Reading a nanobody interface one mutation at a time

The target is a Colossusvirus protein annotated as containing a translation elongation factor EFTs/EF1B dimerisation domain, and the sequence may cover only one domain. The binder is a 126-residue nanobody, numbered sequentially along its chain rather than by an antibody scheme.

Target: MSVGRISTYTHSDKITPNKGAAVVKVTCQTDFAAKTDEFIAFADKVAKFSFASLVVAGDISGWKQVIESFPDLEEERQALSKTLKETVTVEDIVILTL

Starting binder: QVQLQESGGGLVQAGGSLRLSCAASGNISSIIGEGWYRQAPGKERELVASITSRGSTYYADSVKGRFTISRDNAKNTVYLQMNSLKPEDTAVYYCAAIVYSDPDFNSVDGDIEIYWGQGTQVTVSS

Folding the sequences together gives this model.
Amino acid sequence: MSVGRISTYTHSDKITPNKGAAVVKVTCQTDFAAKTDEFIAFADKVAKFSFASLVVAGDISGWKQVIESFPDLEEERQALSKTLKETVTVEDIVILTL
Amino acid sequence: QVQLQESGGGLVQAGGSLRLSCAASGNISSIIGEGWYRQAPGKERELVASITSRGSTYYADSVKGRFTISRDNAKNTVYLQMNSLKPEDTAVYYCAAIVYSDPDFNSVDGDIEIYWGQGTQVTVSS
Repeated sequence: MSVGRISTYTHSDKITPNKGAAVVKVTCQTDFAAKTDEFIAFADKVAKFSFASLVVAGDISGWKQVIESFPDLEEERQALSKTLKETVTVEDIVILTL
Repeated sequence: QVQLQESGGGLVQAGGSLRLSCAASGNISSIIGEGWYRQAPGKERELVASITSRGSTYYADSVKGRFTISRDNAKNTVYLQMNSLKPEDTAVYYCAAIVYSDPDFNSVDGDIEIYWGQGTQVTVSS
């Protein structure tokens, strides 16, 4: 099946609860690649920036919308794919807010 | 820590123009995006326009073609040029800055933070 990482980001503020969470699925081909610090860091960053994209664009339905706001992330995905010699794909993004 | 200072609001007749300014200070190198929200009485706060640190922009459908967001990096200031104003644009306008810092050794949250300005009133008379 899929190899990769499910990364999550949970957002809260310090004074008034304004909670939300992003869950993202980032895939590659081998468990070796998925366990690298670079892959893990990228997947975790995708979760955080998917939440940030909701804030700056008001709605988010997938990777295309995230990289419209933050095109450097697509450059990072491509660079990571090149470094690992694997196809790194952001498959799914789900955001829930209260 | 980021501080935001808004200016440029006021009273204007329909069809007129205003330019809002949002000057950022403090740890501004961590800002990944800035935007303008507005809140009219009895309504929820809504995103009006935003600009990312790389210059990507977003506009709500209700303001496309009339409002323009821009940034002067030398002044760390974001502008919202509002043209062809309508009474429906009457609201308090808030500047927001979205901050991301990479997780460091002492940061358990290494997180997205959102800073808000105090708001500036825009009133468009008919």

The site is mostly helical. One stretch of the target presents K45, K48, F49, V55, V56 and A57, another presents E68, S69, F70, P71 and D72, and a strand adds Y9 and H11. All structures and binding outcomes here are predictions, with no measured affinities behind them. Each trial mutates the binder and is compared with the working design, the best one so far.

Does pairing S50->D with Y58->M sacrifice predicted binding strength? Yes, a great deal, and both are dropped. In CDR2, S50 hydrogen-bonds to the backbone of target V56 and lies against that residue, while Y58 rests on target A57. The variant has no reliable modelled placement. Burying a charge beside valine could be costly, but the two mutations cannot be judged separately.

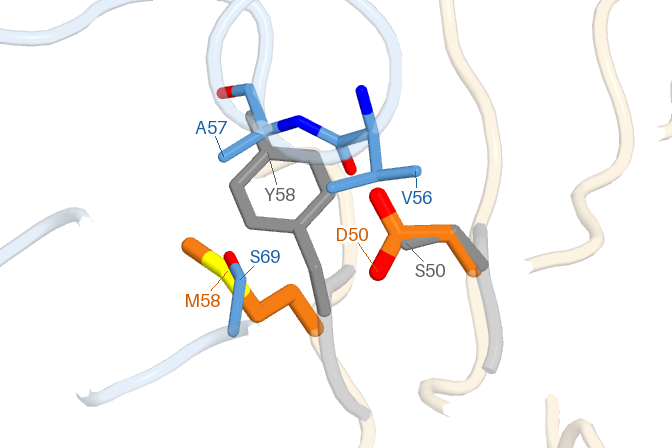
S50->D and Y58->M overlaid on the earlier pose near target V56, A57 and S69, with old side chains gray, new ones orange and target residues blue. Here and below, any dashes link polar atoms that lie close in one sampled model; only those that persist from model to model count as bonds in the text.

Is S50->N with Y100->P predicted to be beneficial, detrimental or neutral? Detrimental. N50 keeps serine's contacts and adds a hydrogen bond to the backbone of target V55, but proline in CDR3 gives up tyrosine's packing against target K48 and F49. Contacts also shift elsewhere. The lost packing may outweigh the extra bond, though either mutation could be responsible.

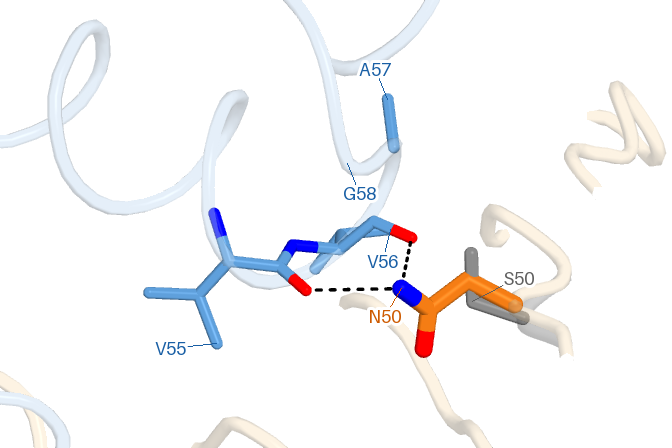
S50->N near target V55, V56, A57 and G58, with the old binder overlaid on the new pose.

Does modelled binding get worse or better with I112->Q? Much worse, most likely. This CDR3 isoleucine lies against target Y9 and K48 while its backbone hydrogen-bonds to target Y9 and H11. With glutamine, no dependable pose emerges. Its backbone could form the same bonds, so the nonpolar side chain probably helps seat this segment.

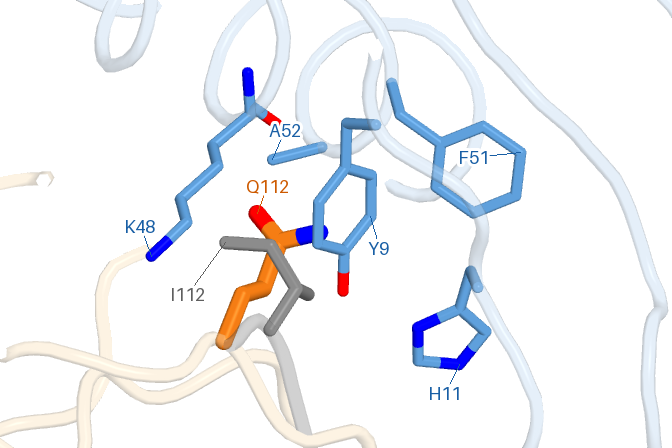
I112->Q beside target Y9, H11, K48, F51 and A52.

Does Y100->L cost predicted strength? Yes. Leucine still meets target F49 but loses target K48, and binder I32 also comes away from F49. A shorter, branched side chain seems a poor substitute for tyrosine here, so the starting binder remains the working design.

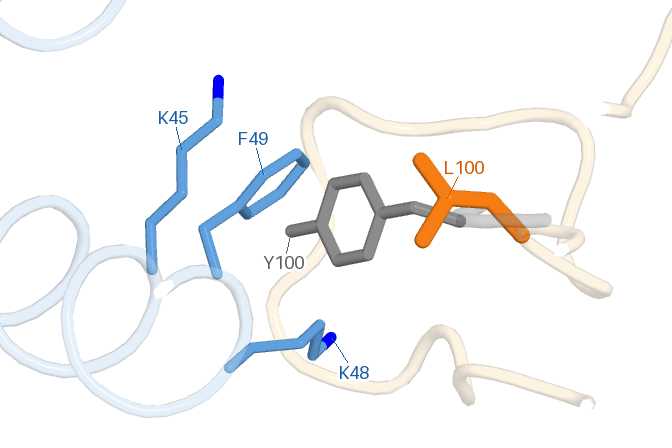
Y100->L beside target K45, K48 and F49.

Which label suits S56->F with Y58->F: beneficial, detrimental or neutral? Beneficial, by prediction, and both enter the working design. At CDR2 position 56, a hydrogen bond to the backbone of target E68 gives way to broader packing across target A57, E68 and S69. Binder F58 stays on target A57 as tyrosine did. More nonpolar contact may explain the gain, but neither mutation can claim it alone.

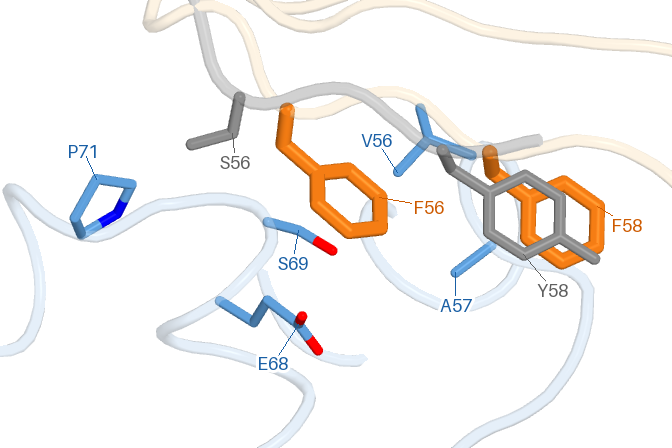
S56->F and Y58->F near target V56, A57, E68, S69 and P71.

Can you tell whether S50->I makes computed binding worse or better? Far worse, most likely, with no trustworthy placement on the target. Isoleucine might seem a natural neighbour for target V56, but it adds bulk and removes the hydroxyl that bonds to that residue's backbone. Either change could disrupt a close fit.

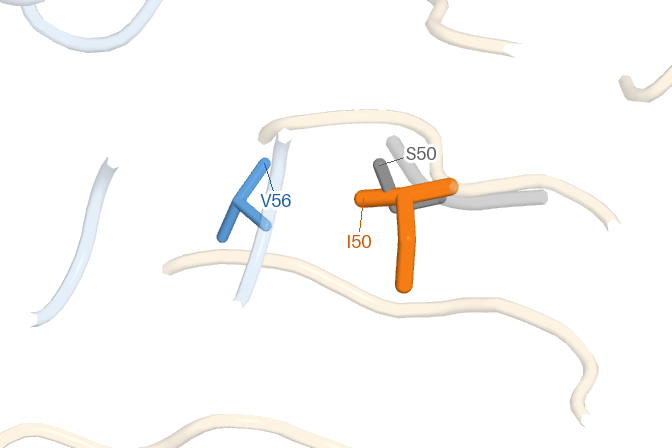
S50->I beside target V56.

Is predicted strength sacrificed by I112->F? Yes, heavily. Isoleucine fits against target Y9, K48 and A52, whereas the phenylalanine variant cannot be placed with confidence. Taken with glutamine, this suggests that the position needs a particular shape as well as nonpolar character.

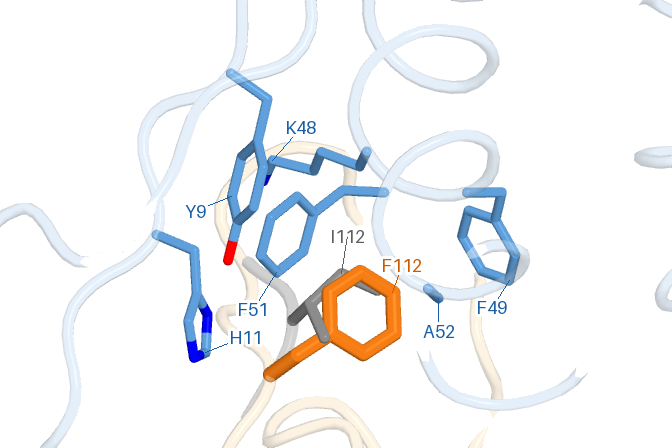
I112->F among target Y9, H11, K48, F49, F51 and A52.

Choose a label for G33->A: beneficial, detrimental or neutral. The prediction is beneficial, and A33 joins the working design. Glycine in CDR1 has no lasting target contact, and alanine only grazes target V56. Binder T52 actually loses contacts, including its hydrogen bond to target S69, so the contacts do not explain the gain. Alanine may steady the loop by restricting its backbone.

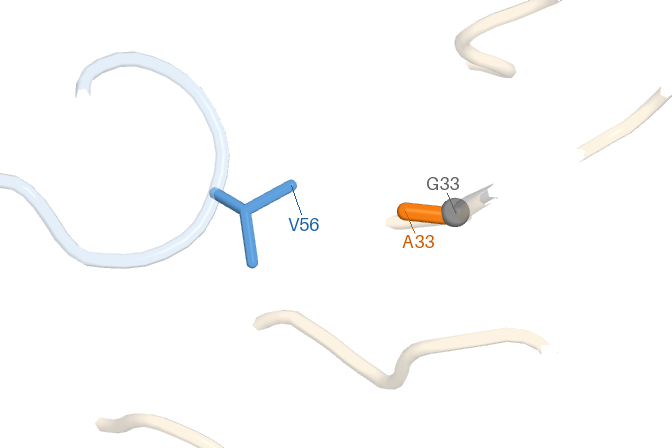
G33->A beside target V56.

Is binding expected to get worse or better with F58->L and D102->G together? Much worse. Binder F58 now spans target V56, A57, E68 and S69, and leucine retains only A57. In CDR3, glycine removes aspartate's faint contact with target K45, which binder Y100 also leaves. Reduced coverage and a looser loop are both plausible causes, and this trial cannot separate them.

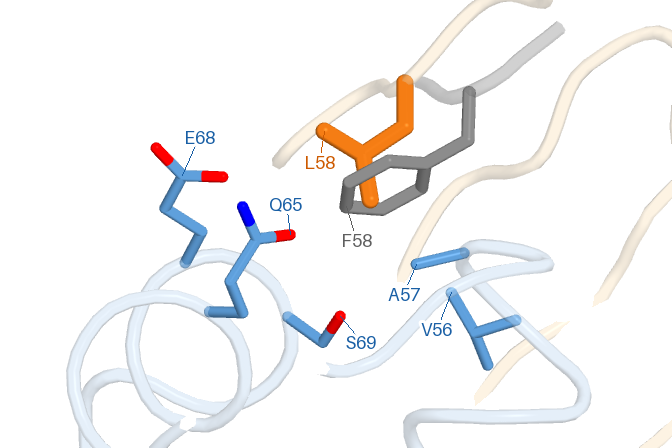
F58->L near target V56, A57, Q65, E68 and S69.

Does F56->E sacrifice strength? No, predicted strength is about preserved, and the working design keeps F56. The ring, which by now rests on target P71, gives way to a glutamate that just brushes target E68 and S69. The ring therefore seems dispensable, and the position tolerates even an acid near E68.

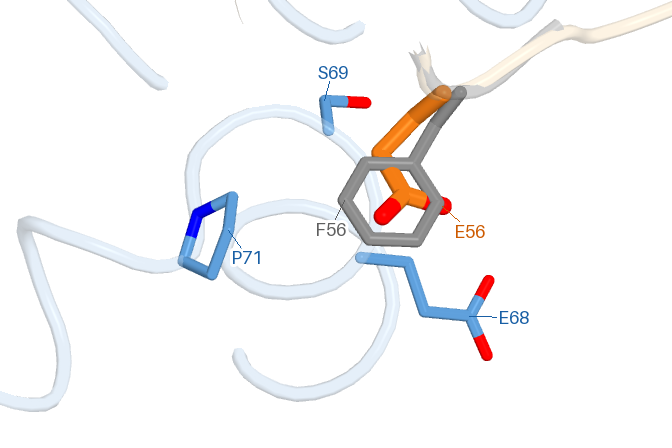
F56->E near target E68, S69 and P71.

Would you call S50->R beneficial, detrimental or neutral? Strongly detrimental in the prediction, which finds no convincing pose. Serine's compact contact with target V56 probably leaves too little room for a long, charged side chain.

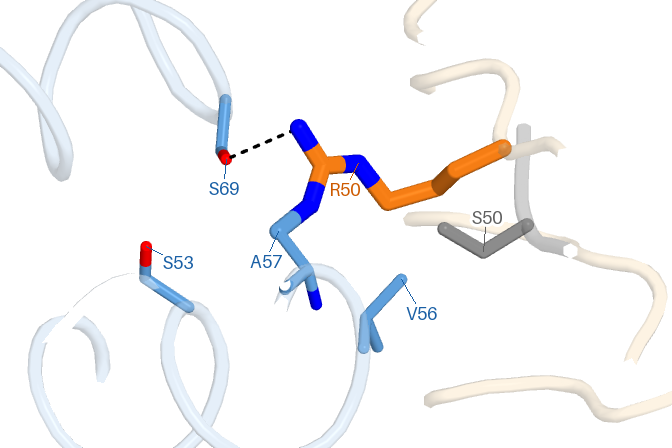
S50->R near target S53, V56, A57 and S69.

Does predicted binding get worse or better with S50->Q? Far worse, and again the pose is uncertain. Glutamine is uncharged and could in principle replace serine's hydrogen bond to target V56. Every replacement tried here is larger than serine, making size the likeliest shared problem.

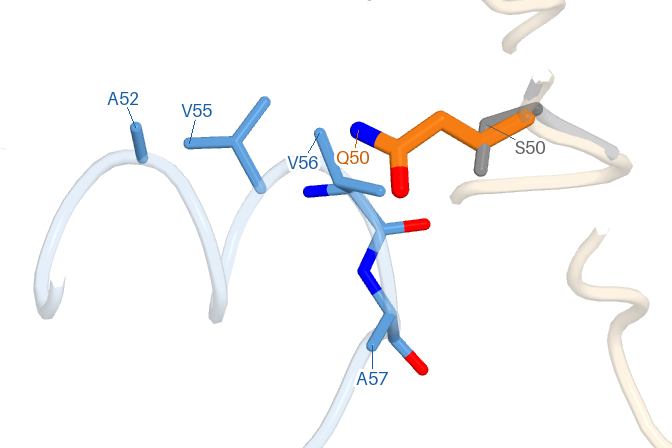
S50->Q overlaid on the earlier pose near target A52, V55, V56 and A57.

Does Y100->F give up predicted strength? Yes, a large amount. Tyrosine in the working design lies against target K45 and F49, while phenylalanine meets K48 and F49. Binder I32 loses target F49, and binder T52 loses target S69. The hydroxyl may help position the ring, but no hydrogen bond from it is seen, and the size of the loss is not fully explained.

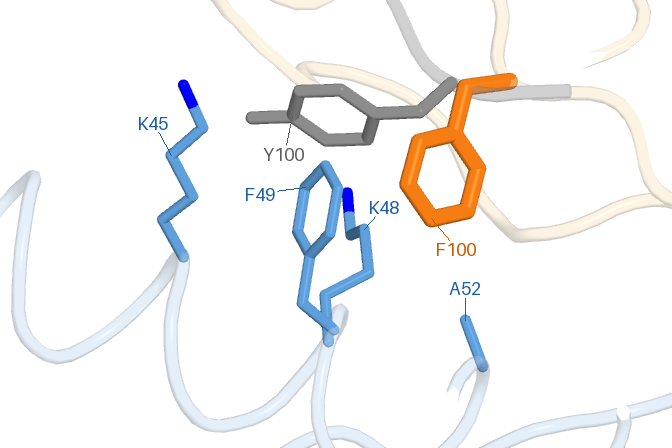
Y100->F beside target K45, K48, F49 and A52.

Pick one label for F56->K: beneficial, detrimental or neutral. Beneficial, as modelled, and K56 is carried forward. Lysine gives up the ring's contact with target P71, which binder R54 also loses, but lies along target E68 and forms a salt bridge with it. Since glutamate brings no gain here, the complementary charge is a plausible cause.

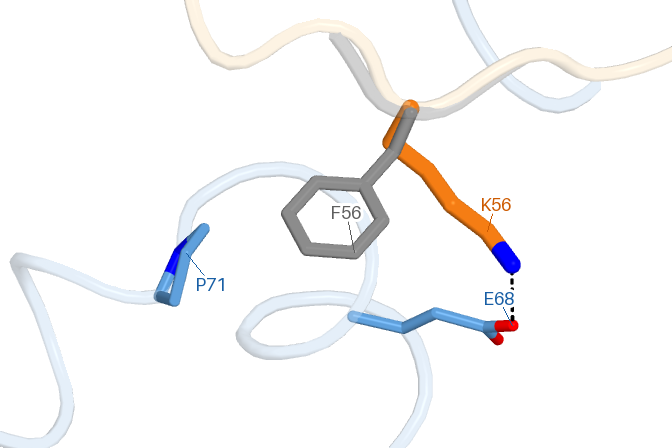
F56->K near target E68 and P71.

Can you tell whether I114->T makes modelled binding worse or better? Worse, most likely. This CDR3 isoleucine sits against target H11 and V55, and the smaller threonine holds neither. Binder I112 also loses its backbone hydrogen bond to target H11. A new salt bridge between binder D111 and target K48 apparently cannot compensate.

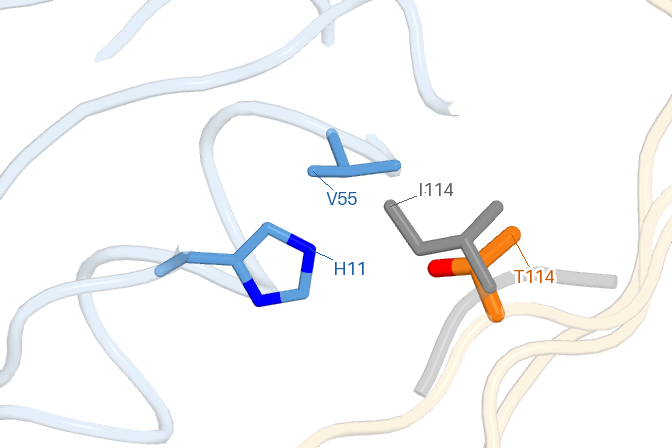
I114->T near target H11 and V55.

Does I114->Q sacrifice predicted strength? Yes, substantially. Glutamine hydrogen-bonds to target H11 but gives up isoleucine's packing against H11 and V55. One polar bond seems a poor exchange for covering this partly nonpolar patch.

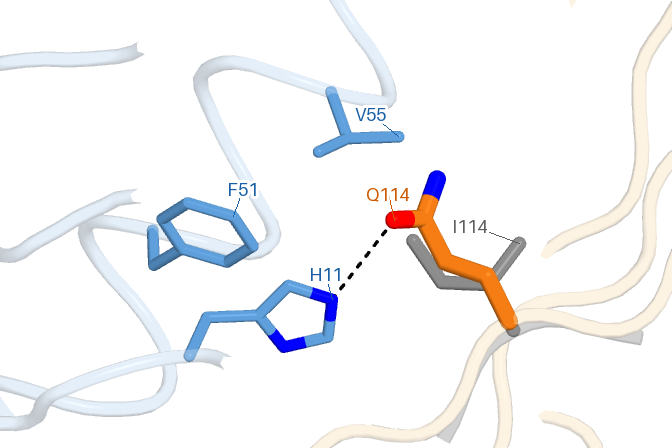
I114->Q near target H11, F51 and V55.

Is I114->D expected to be beneficial, detrimental or neutral? Detrimental. Aspartate hydrogen-bonds to target H11 and forms a salt bridge with target K19, but sits close to the like charge of target D13. Binder I112 also loses some of its hold on the target strand. All three polar replacements forfeit packing on target V55, which is probably their common weakness.

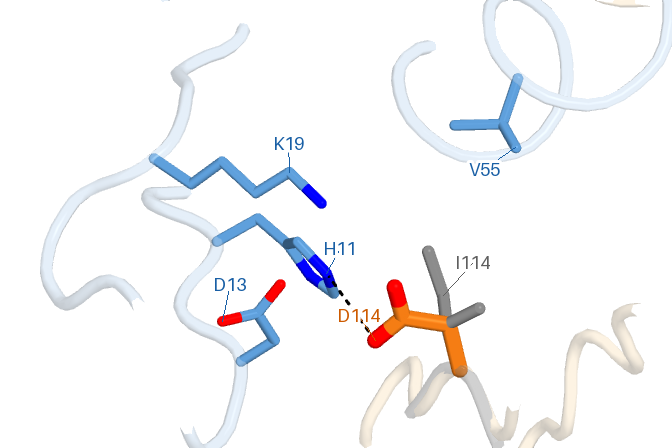
I114->D among target H11, D13, K19 and V55.

Does computed binding get worse or better with A33->I and G110->W together? Much worse, with no credible pose, so neither is kept. Binder A33 lightly touches target V56, and G110 in CDR3 hydrogen-bonds through its backbone to target K48. Added bulk could crowd either site, and tryptophan may disfavor a backbone shape that glycine allows. Which mutation matters more is unresolved.

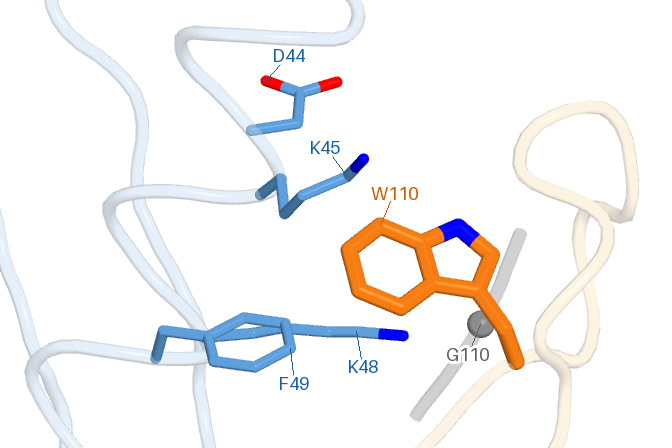
G110->W near target D44, K45, K48 and F49.

The best design overall carries G33->A, S56->K and Y58->F. It is predicted to bind far better than the starting binder, with a confidently modelled interface.

Final binder: QVQLQESGGGLVQAGGSLRLSCAASGNISSIIAEGWYRQAPGKERELVASITSRGKTFYADSVKGRFTISRDNAKNTVYLQMNSLKPEDTAVYYCAAIVYSDPDFNSVDGDIEIYWGQGTQVTVSS

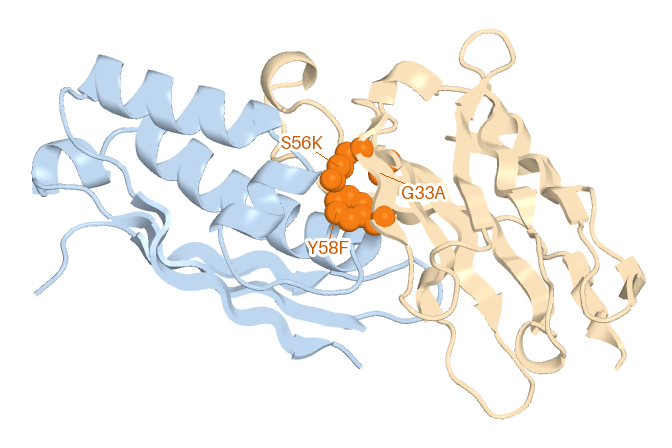
The whole final complex, with the target pale blue, the binder pale orange and side chains that differ from the start as orange spheres.

For this target, the predictions favor a close fit around its V55 and V56, with a small serine at binder position 50 bonding to the backbone. Binder Y37 and I98 meet target V55, and I32 covers target F49 and F70, though these three positions are untested. In CDR3, the predictions favor tyrosine at 100 against target K45 and F49, and isoleucines at 112 and 114 against the Y9 and H11 strand and the neighbouring helix.

Around that core, they favor alanine at binder 33 and lysine at 56 facing target E68, alongside the retained salt bridge from binder R54 to target D72. An aromatic ring at binder 58 and glycine at 110 are reasonable to keep, although both are changed only in pairs. The changes to avoid are added bulk at 50, polar residues at 112 or 114, a ring at 112, and even a conservative replacement of Y100. New hydrogen bonds and salt bridges look most useful where the core packing stays intact.